Antibody replacements at a helical site on a bacterial DUF559 protein

A glutamate on one helix of the target, a bacterial DUF559 domain-containing protein, met both chains of the starting antibody Fv. Around it lay leucines, phenylalanines and lysines, making a site that was part hydrophobic and part charged.

Target sequence: MVSAEIILWSRLKNKQLKGLKFRRQYSIGNFVVDFYCPEFKLVIELDGMTHDNSENKDIKRQEFIESFGIKCLRFTNNNIYKELDKVLEFILNTLPPRPSATPPCKGGDK

Starting antibody: VH: EVQLVESGGGVVQPGGSLRLSCAASGFDVSINRMHWVRQAPGKGLEWVSVISSVDDSTYYADSVKGRFSISRDDSKNSLYLQMNSLRTEDTALYYCAKLDFLFHPGGTSPSPWLDVWGQGTTVTVSS VL: QSVLTQPPSASGTPGQRVTISCSGSSSNSEKLPINWYQQLPGTAPKLLIYSNNKRPSGVPDRFSGSKSGTSASLAISGLQSEDEADYYCAAWDFNTGGVFGGGTKLTVL

Predicted structure:
């Protein structure tokens, strides 16, 4: 049986999504996130339906992660099972423009 | 500043070929879904082709399938349309466009919708 | 291939409310969101409504969209002379590309 996490990882691993490096099951403080892209400080989370019945814990977790300047994206399992290519495009569209081979002039580090 | 600039249009005889170019600035063509859309004189808009941002899969309108080829060059941040076996009904103003679809994943904010169009380049197919 | 059917023309007087229809030809058109584009003479199209009823920033709230089943509608309230333009509905299928309606020429009398 193939979980949504395994399916998404199969498309993210080995820099195959436009050269982005993702790490799975990555630790940020006391929390383990499903996927993390260090270059863009991007967390990707797959929401379970009924296992996450603690809204206060989710709020605190997200606030902690975001305090490091990290952007969090959340997808349902059905997004992965039925709309995987749309998920991948959404991830790409969330990214700022990549810096060129020369250092950035304006806009700072991304 | 987000901008698309088309070029390469001209006059060509039926059966001829042209290559249209579209230079992008302010965003990366390589990670965006990109389209060609055309408008024949006095007529409506007709979608022509799209190239996927994820895996570079290409799709074409039935009217141009097998004759037109969309591509991009990441090093030049440019989109292309190779047009072969041109017909008089291909006469049109050709727009390059970034036309995103709206996707609302569960538990996240909707992404902003922003389309970008060039001003077009004219192709005339006549004998 | 999907077909989106629009009336070829519509008209109104300043201050009126005008509605432009967009009809799909199959049950598959019930599933795709409808966008609306405005094209002023001599210019590129501009996105007016997305996802059936949402407005991009900068589009006045007198433009509104709706969809029921295979039918979509653009409504323009408080009609103004600068609204004279061509209006297109469009549907985008992620896997097969897109389609535009035939367009509606709106005349402000």
């Amino acid at each position: 049986m193939v979980s949504a996490e395994i399916i998404l990882w199969s498309r993210l691993k080995n820099k195959q999504l436009k050269g982005l490096k993702f790490r799975r099951q990555y630790s940020i403080g006391n929390f383990v996130v499903d996927f993390y892209c260090p270059e863009f400080k991007l967390v990707i989370e797959l929401d379970g339906m009924t296992h996450d019945n603690s809204e206060n814990k989710d709020i605190k977790r997200q606030e902690f992660i975001e305090s490091f300047g990290i952007k969090c994206l959340r997808f349902t399992n059905n997004n992965i099972y039925k709309e995987l290519d749309k998920v991948l495009e959404f991830i790409l569209n969330t990214l700022p423009p990549r810096p060129s081979a020369t250092p950035p002039c304006k806009g700072g580090d991304k | 500043e987000v901008q698309l600039v088309e070029s390469g249009g001209g006059v060509v005889q039926p059966g001829g070929s042209l290559r249209l170019s579209c230079a992008a600035s302010g965003f990366d063509v390589s990670i965006n879904r990109m389209h060609w859309v055309r408008q024949a004189p006095g007529k409506g808009l007709e979608w022509v082709s799209v190239i996927s941002s994820v895996d570079d899969s290409t799709y074409y309108a039935d009217s141009v399938k097998g004759r037109f080829s969309i591509s991009r060059d990441d090093s030049k941040n440019s989109l292309y349309l190779q047009m072969n076996s041109l017909r008089t009904e291909d006469t049109a103003l050709y727009y390059c466009a970034k036309l995103d679809f709206l996707f609302h994943p569960g538990g996240t904010s909707p992404s902003p919708w922003l389309d970008v169009w060039g001003q077009g380049t004219t192709v005339t197919v006549s004998s | 291939q999907s077909v989106l059917t629009q009336p070829p023309s519509a008209s109104g007087t300043p201050g009126q409310r005008v509605t432009i229809s967009c009809s799909g030809s199959s049950s598959n058109s019930e599933k795709l969101p409808i966008n609306w584009y405005q094209q002023l003479p001599g210019t590129a199209p501009k996105l007016l409504i997305y996802s059936n009823n949402k407005r991009p920033s900068g589009v006045p709230d007198r433009f509104s969209g709706s969809k029921s089943g295979t039918s979509a509608s653009l409504a323009i309230s408080g009609l103004q002379s600068e609204d004279e333009a061509d209006y297109y509905c469009a549907a985008w299928d992620f896997n097969t590309g897109g389609v535009f309606g035939g367009g509606t020429k709106l005349t402000v009398l």

All structures and effects of sequence changes described here were computed, and none was measured. Numbering is sequential along each chain, and residues without a heavy-chain or light-chain label belong to the target.

The first design carried heavy-chain I31V/D56E/G106S. The original isoleucine lay against target Lys18 and Leu92, the aspartate formed a salt bridge with Lys18, and the glycine made a backbone hydrogen bond to Asn79. This design was predicted to bind much more weakly than the start. It had no reliable pose, so the loss could not be traced to any one replacement.

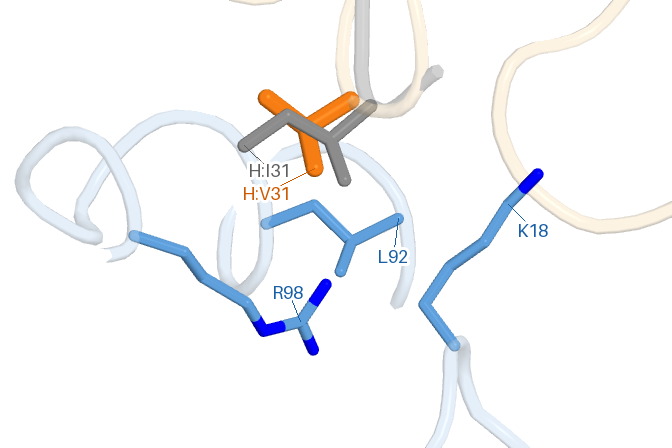
Heavy-chain I31V overlaid on the earlier pose, with the old side chain gray, the new one orange, and target Lys18, Leu92 and Arg98 blue. In every panel, a dashed line is a polar contact in that particular model; the description keeps to bonds found in a majority of the models.

Heavy-chain F101R replaced a CDR-H3 phenylalanine resting on target Lys86 and Glu89. The result was expected to be a weaker binder, and its placement was uncertain. Although arginine could in principle pair with the glutamate, a ring probably suited the carbon stems of these charged residues better.

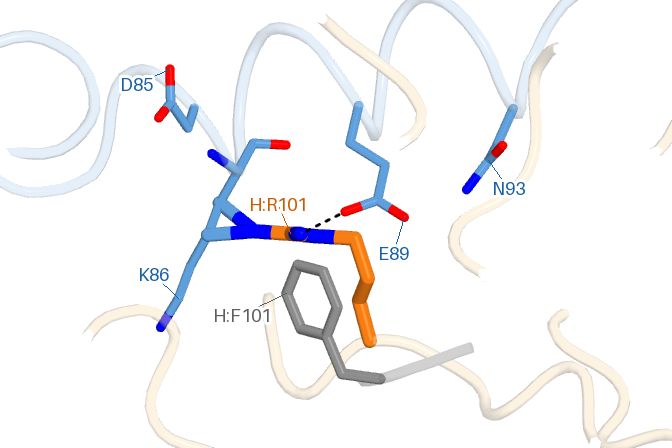
Heavy-chain F101R beside target Asp85, Lys86, Glu89 and Asn93.

Light-chain F94Q changed the CDR-L3 ring that covered target Asp85, Lys86 and Glu89. Predicted binding was far weaker. No dependable pose emerged, but a flexible, polar glutamine plausibly could not supply the same broad packing surface.

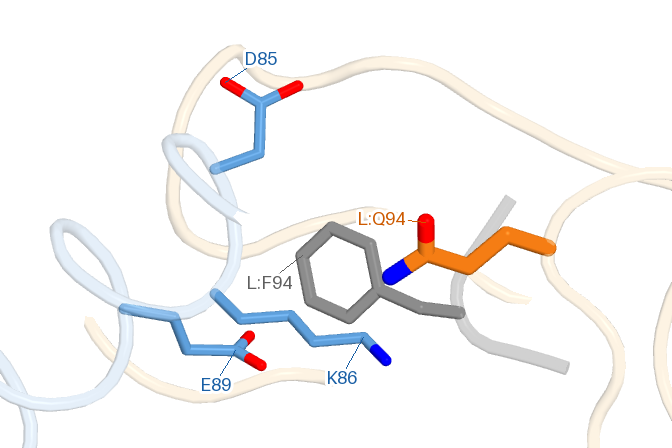
Light-chain F94Q overlaid on the earlier pose, near target Asp85, Lys86 and Glu89.

The next design combined heavy-chain S53T/T108I with light-chain F94Y. The serine hydrogen-bonded to target Lys18 and Glu89, the threonine touched Leu73 and Arg74, and the phenylalanine covered Asp85, Lys86 and Glu89. A much weaker binder was expected. With no trustworthy pose, it remained unclear which of these modest chemical changes mattered.

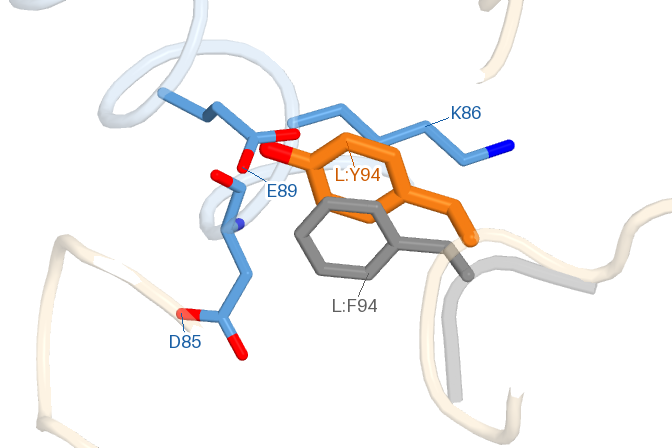
Light-chain F94Y overlaid on the earlier pose, near target Asp85, Lys86 and Glu89.

Heavy-chain S53R changed that CDR-H2 serine alone, the partner of target Lys18 and Glu89. The design was predicted to bind far more weakly and could not be placed with confidence. Arginine may have been too long for the space, and its charge would have sat near Lys18.

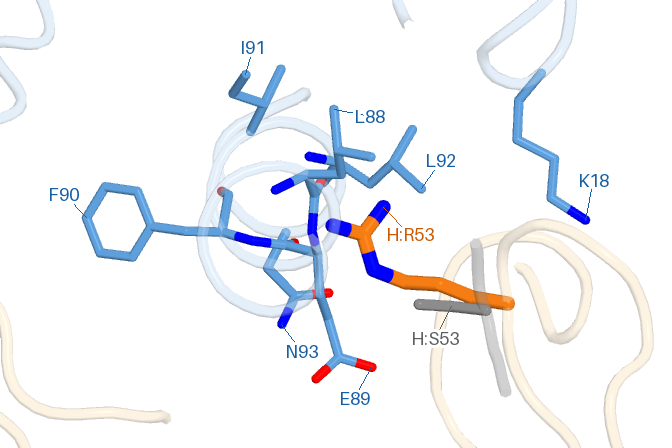
Heavy-chain S53R overlaid on the earlier pose, near target Lys18, Leu88, Glu89 and Leu92.

Heavy-chain L102S replaced a CDR-H3 leucine that had no consistent contact with the target. This design was predicted to bind more tightly and became the best design so far. The serine made no steady contact either, and heavy-chain Thr108 lost its packing against target Leu73, so the contacts did not explain the gain. An effect on loop shape was one possibility.

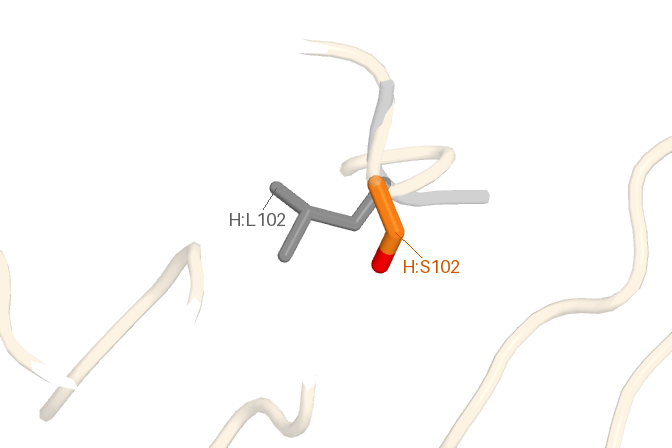
Heavy-chain L102S, with no target residue close enough to draw.

Onto that design came heavy-chain I31Y/D56G/D100F. The isoleucine touched target Lys18, Leu92 and Leu95, heavy-chain Asp56 paired with Lys18, and heavy-chain Asp100 had no steady target partner. The combination was expected to be a stronger binder, and all three replacements were carried forward. The tyrosine packed against the same residues, perhaps more fully, while neither the glycine nor the phenylalanine held a contact. The salt bridge was dispensable in this setting, though no single replacement could be credited.

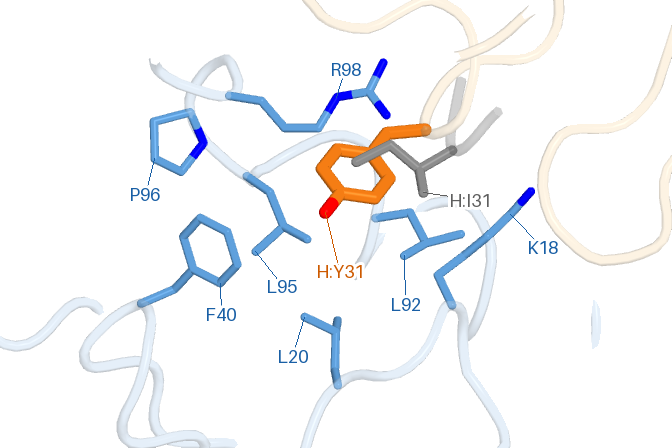
Heavy-chain I31Y among target Lys18, Leu20, Leu92, Leu95 and Arg98.

Heavy-chain Y31T then exchanged the new CDR-H1 tyrosine, which lay on target Lys18, Leu92 and Leu95. It was predicted to bind more weakly than the best design so far. Threonine reached only Leu92, and added contacts from heavy-chain Arg33 and Ser53 to target Glu89 did not compensate. This suggested that the ring's reach across the patch mattered.

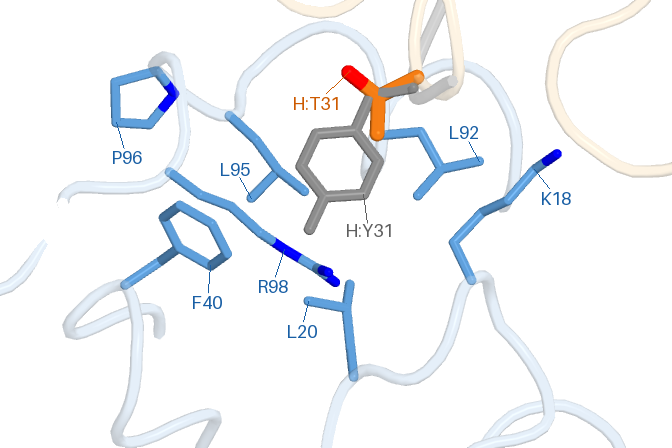
Heavy-chain Y31T near target Lys18, Leu92 and Leu95.

Heavy-chain R33H replaced the CDR-H1 arginine that formed a salt bridge with target Glu89. This was expected to be a far weaker binder, and it gave no reliable pose. Histidine, shorter and mostly uncharged, probably could not maintain the ion pair.

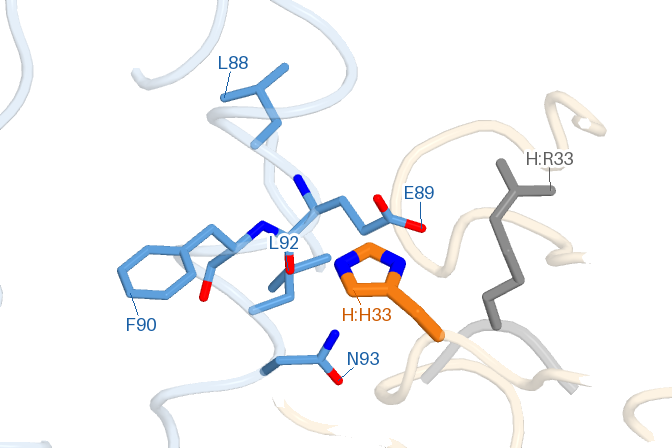
Heavy-chain R33H beside target Glu89, Leu92 and Asn93.

Another design joined heavy-chain D28T/S53A to light-chain W92F. The aspartate hydrogen-bonded to the backbone of target Arg98, the serine had backbone hydrogen bonds with Lys18 and Glu89, and the tryptophan made no lasting target contact. Binding was predicted to be much weaker, with the pose unresolved. Alanine may have offered too little surface, or the tryptophan may have supported nearby loops, but these effects could not be separated.

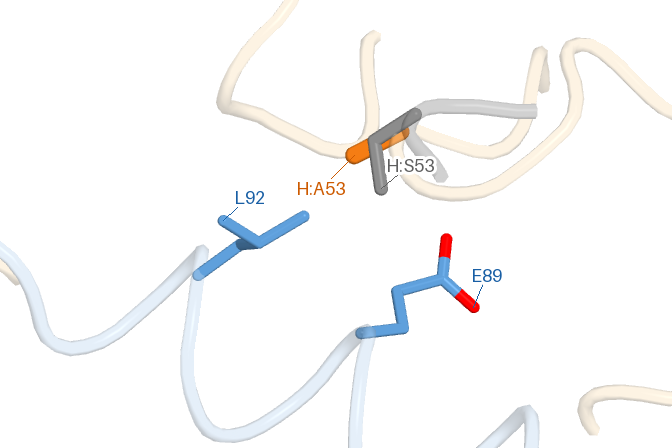
Heavy-chain S53A near target Glu89 and Leu92.

Heavy-chain Y31W/G106F came with light-chain F94L. Beforehand, the tyrosine lay on target Lys18, Leu92 and Leu95, the glycine grazed Arg74, and the phenylalanine covered Asp85, Lys86 and Glu89. The design was expected to be a weaker binder. Tryptophan additionally reached Leu20 and Arg98, but the new phenylalanine only brushed Gln62 and Arg74, and the leucine scarcely met Lys86. The pose shifted, bringing heavy-chain Arg33 near the like charge of Lys86. That repulsion and the lost light-chain packing may have outweighed the added contacts.

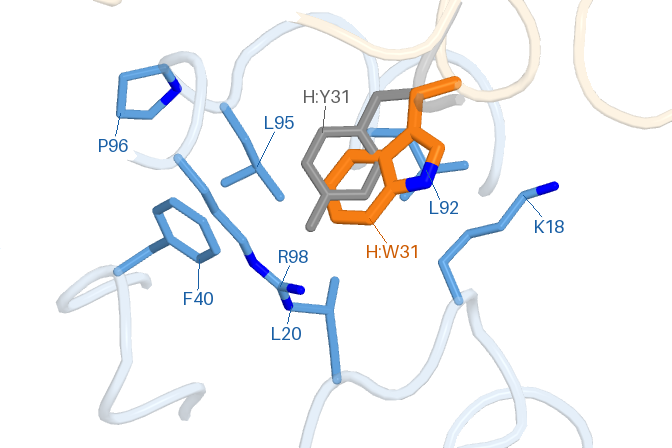
Heavy-chain Y31W among target Lys18, Leu20, Leu92, Leu95 and Arg98.

Heavy-chain F101I/G106Y with light-chain F94N changed the glycine beside target Arg74 and both rings lying over Lys86 and Glu89. It was predicted to bind far more weakly. Isoleucine kept only Glu89 and asparagine only Lys86, while heavy-chain Ser30 and Ser53 each lost a backbone hydrogen bond. The tyrosine's new packing on target Arg74 and Thr76 apparently could not make up for thinner coverage of the helix.

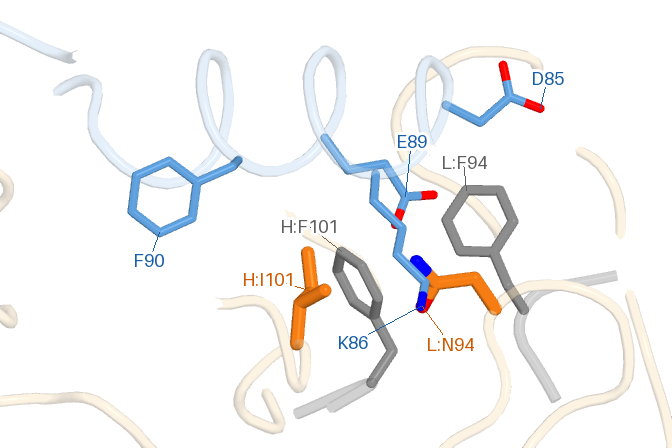
Heavy-chain F101I and light-chain F94N beside target Asp85, Lys86, Glu89 and Phe90.

Heavy-chain D28T/S53V/V54L replaced the aspartate bonded to target Arg98, the serine bonded to Lys18 and Glu89, and a valine touching Leu17, Leu88 and Glu89. The design was predicted to bind more tightly and became the best design so far. Heavy-chain Val53 kept the backbone bond to Lys18 and packed against Glu89, the leucine settled on Asp85 and Leu88, and the threonine only skimmed Pro96 and Pro97. Heavy-chain Tyr31 gained a backbone bond to Asn93, while heavy-chain Ser52 lost its hydrogen bond to Glu89. Better nonpolar packing by CDR-H2 was a plausible explanation, although no replacement was isolated.

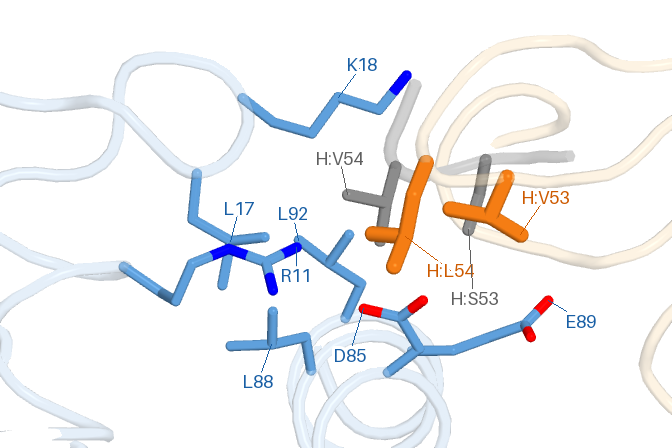
Heavy-chain S53V/V54L near target Leu17, Lys18, Asp85, Leu88 and Glu89.

Heavy-chain Y31I/F103Y/G106E was built on that design. The tyrosine had packed against target Lys18, Leu92 and Leu95 and bonded to Asn93 and Arg98. The phenylalanine sat among Phe75, Asn79, Glu83, Lys86, Val87 and Phe90, and the glycine grazed Arg74 and Asn79. A much weaker binder was expected. Isoleucine retained only Lys18 and Leu92, the new tyrosine lost Phe75, Asn79 and Val87, and the glutamate remained marginal. Heavy-chain Asn32 also lost its bond to Asn93. The added hydroxyl may have fitted the largely hydrophobic pocket poorly, though the CDR-H1 losses could also have contributed.

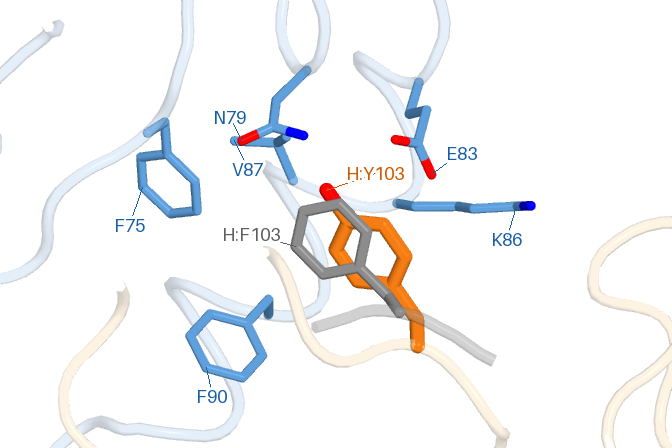
Heavy-chain F103Y among target Phe75, Asn79, Glu83, Lys86, Val87 and Phe90.

The best design overall carried heavy-chain D28T/I31Y/S53V/V54L/D56G/D100F/L102S with an unchanged light chain. It had a confidently modelled interface and was predicted to bind far more tightly than the start.

Final antibody: VH: EVQLVESGGGVVQPGGSLRLSCAASGFTVSYNRMHWVRQAPGKGLEWVSVISVLDGSTYYADSVKGRFSISRDDSKNSLYLQMNSLRTEDTALYYCAKLFFSFHPGGTSPSPWLDVWGQGTTVTVSS VL: QSVLTQPPSASGTPGQRVTISCSGSSSNSEKLPINWYQQLPGTAPKLLIYSNNKRPSGVPDRFSGSKSGTSASLAISGLQSEDEADYYCAAWDFNTGGVFGGGTKLTVL

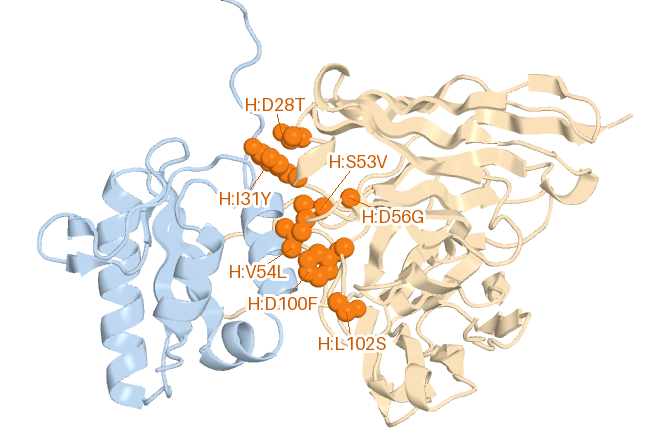
The whole final complex, with the target pale blue, the antibody pale orange, and side chains that differ from the start as orange spheres.

The predictions favored aromatic cover of the target helix around a salt bridge to Glu89. Single replacements supported keeping heavy-chain Arg33 for that bridge, heavy-chain Phe101 and light-chain Phe94 over Lys86 and Glu89, and heavy-chain Tyr31 across Lys18, Leu92 and Leu95. They also favored serine over leucine at heavy-chain position 102, which made no steady contact. Combined replacements gave less direct support for heavy-chain Phe103 in the pocket by Phe75, Val87 and Phe90, and for aliphatic side chains at heavy-chain positions 53 and 54. The predictions disfavored smaller or polar substitutes for the interface rings, histidine in place of the bridging arginine, and arginine at heavy-chain position 53. Every design that replaced heavy-chain Gly106 was also predicted to bind more weakly, but always alongside other replacements, so the glycine's own importance remained unsettled.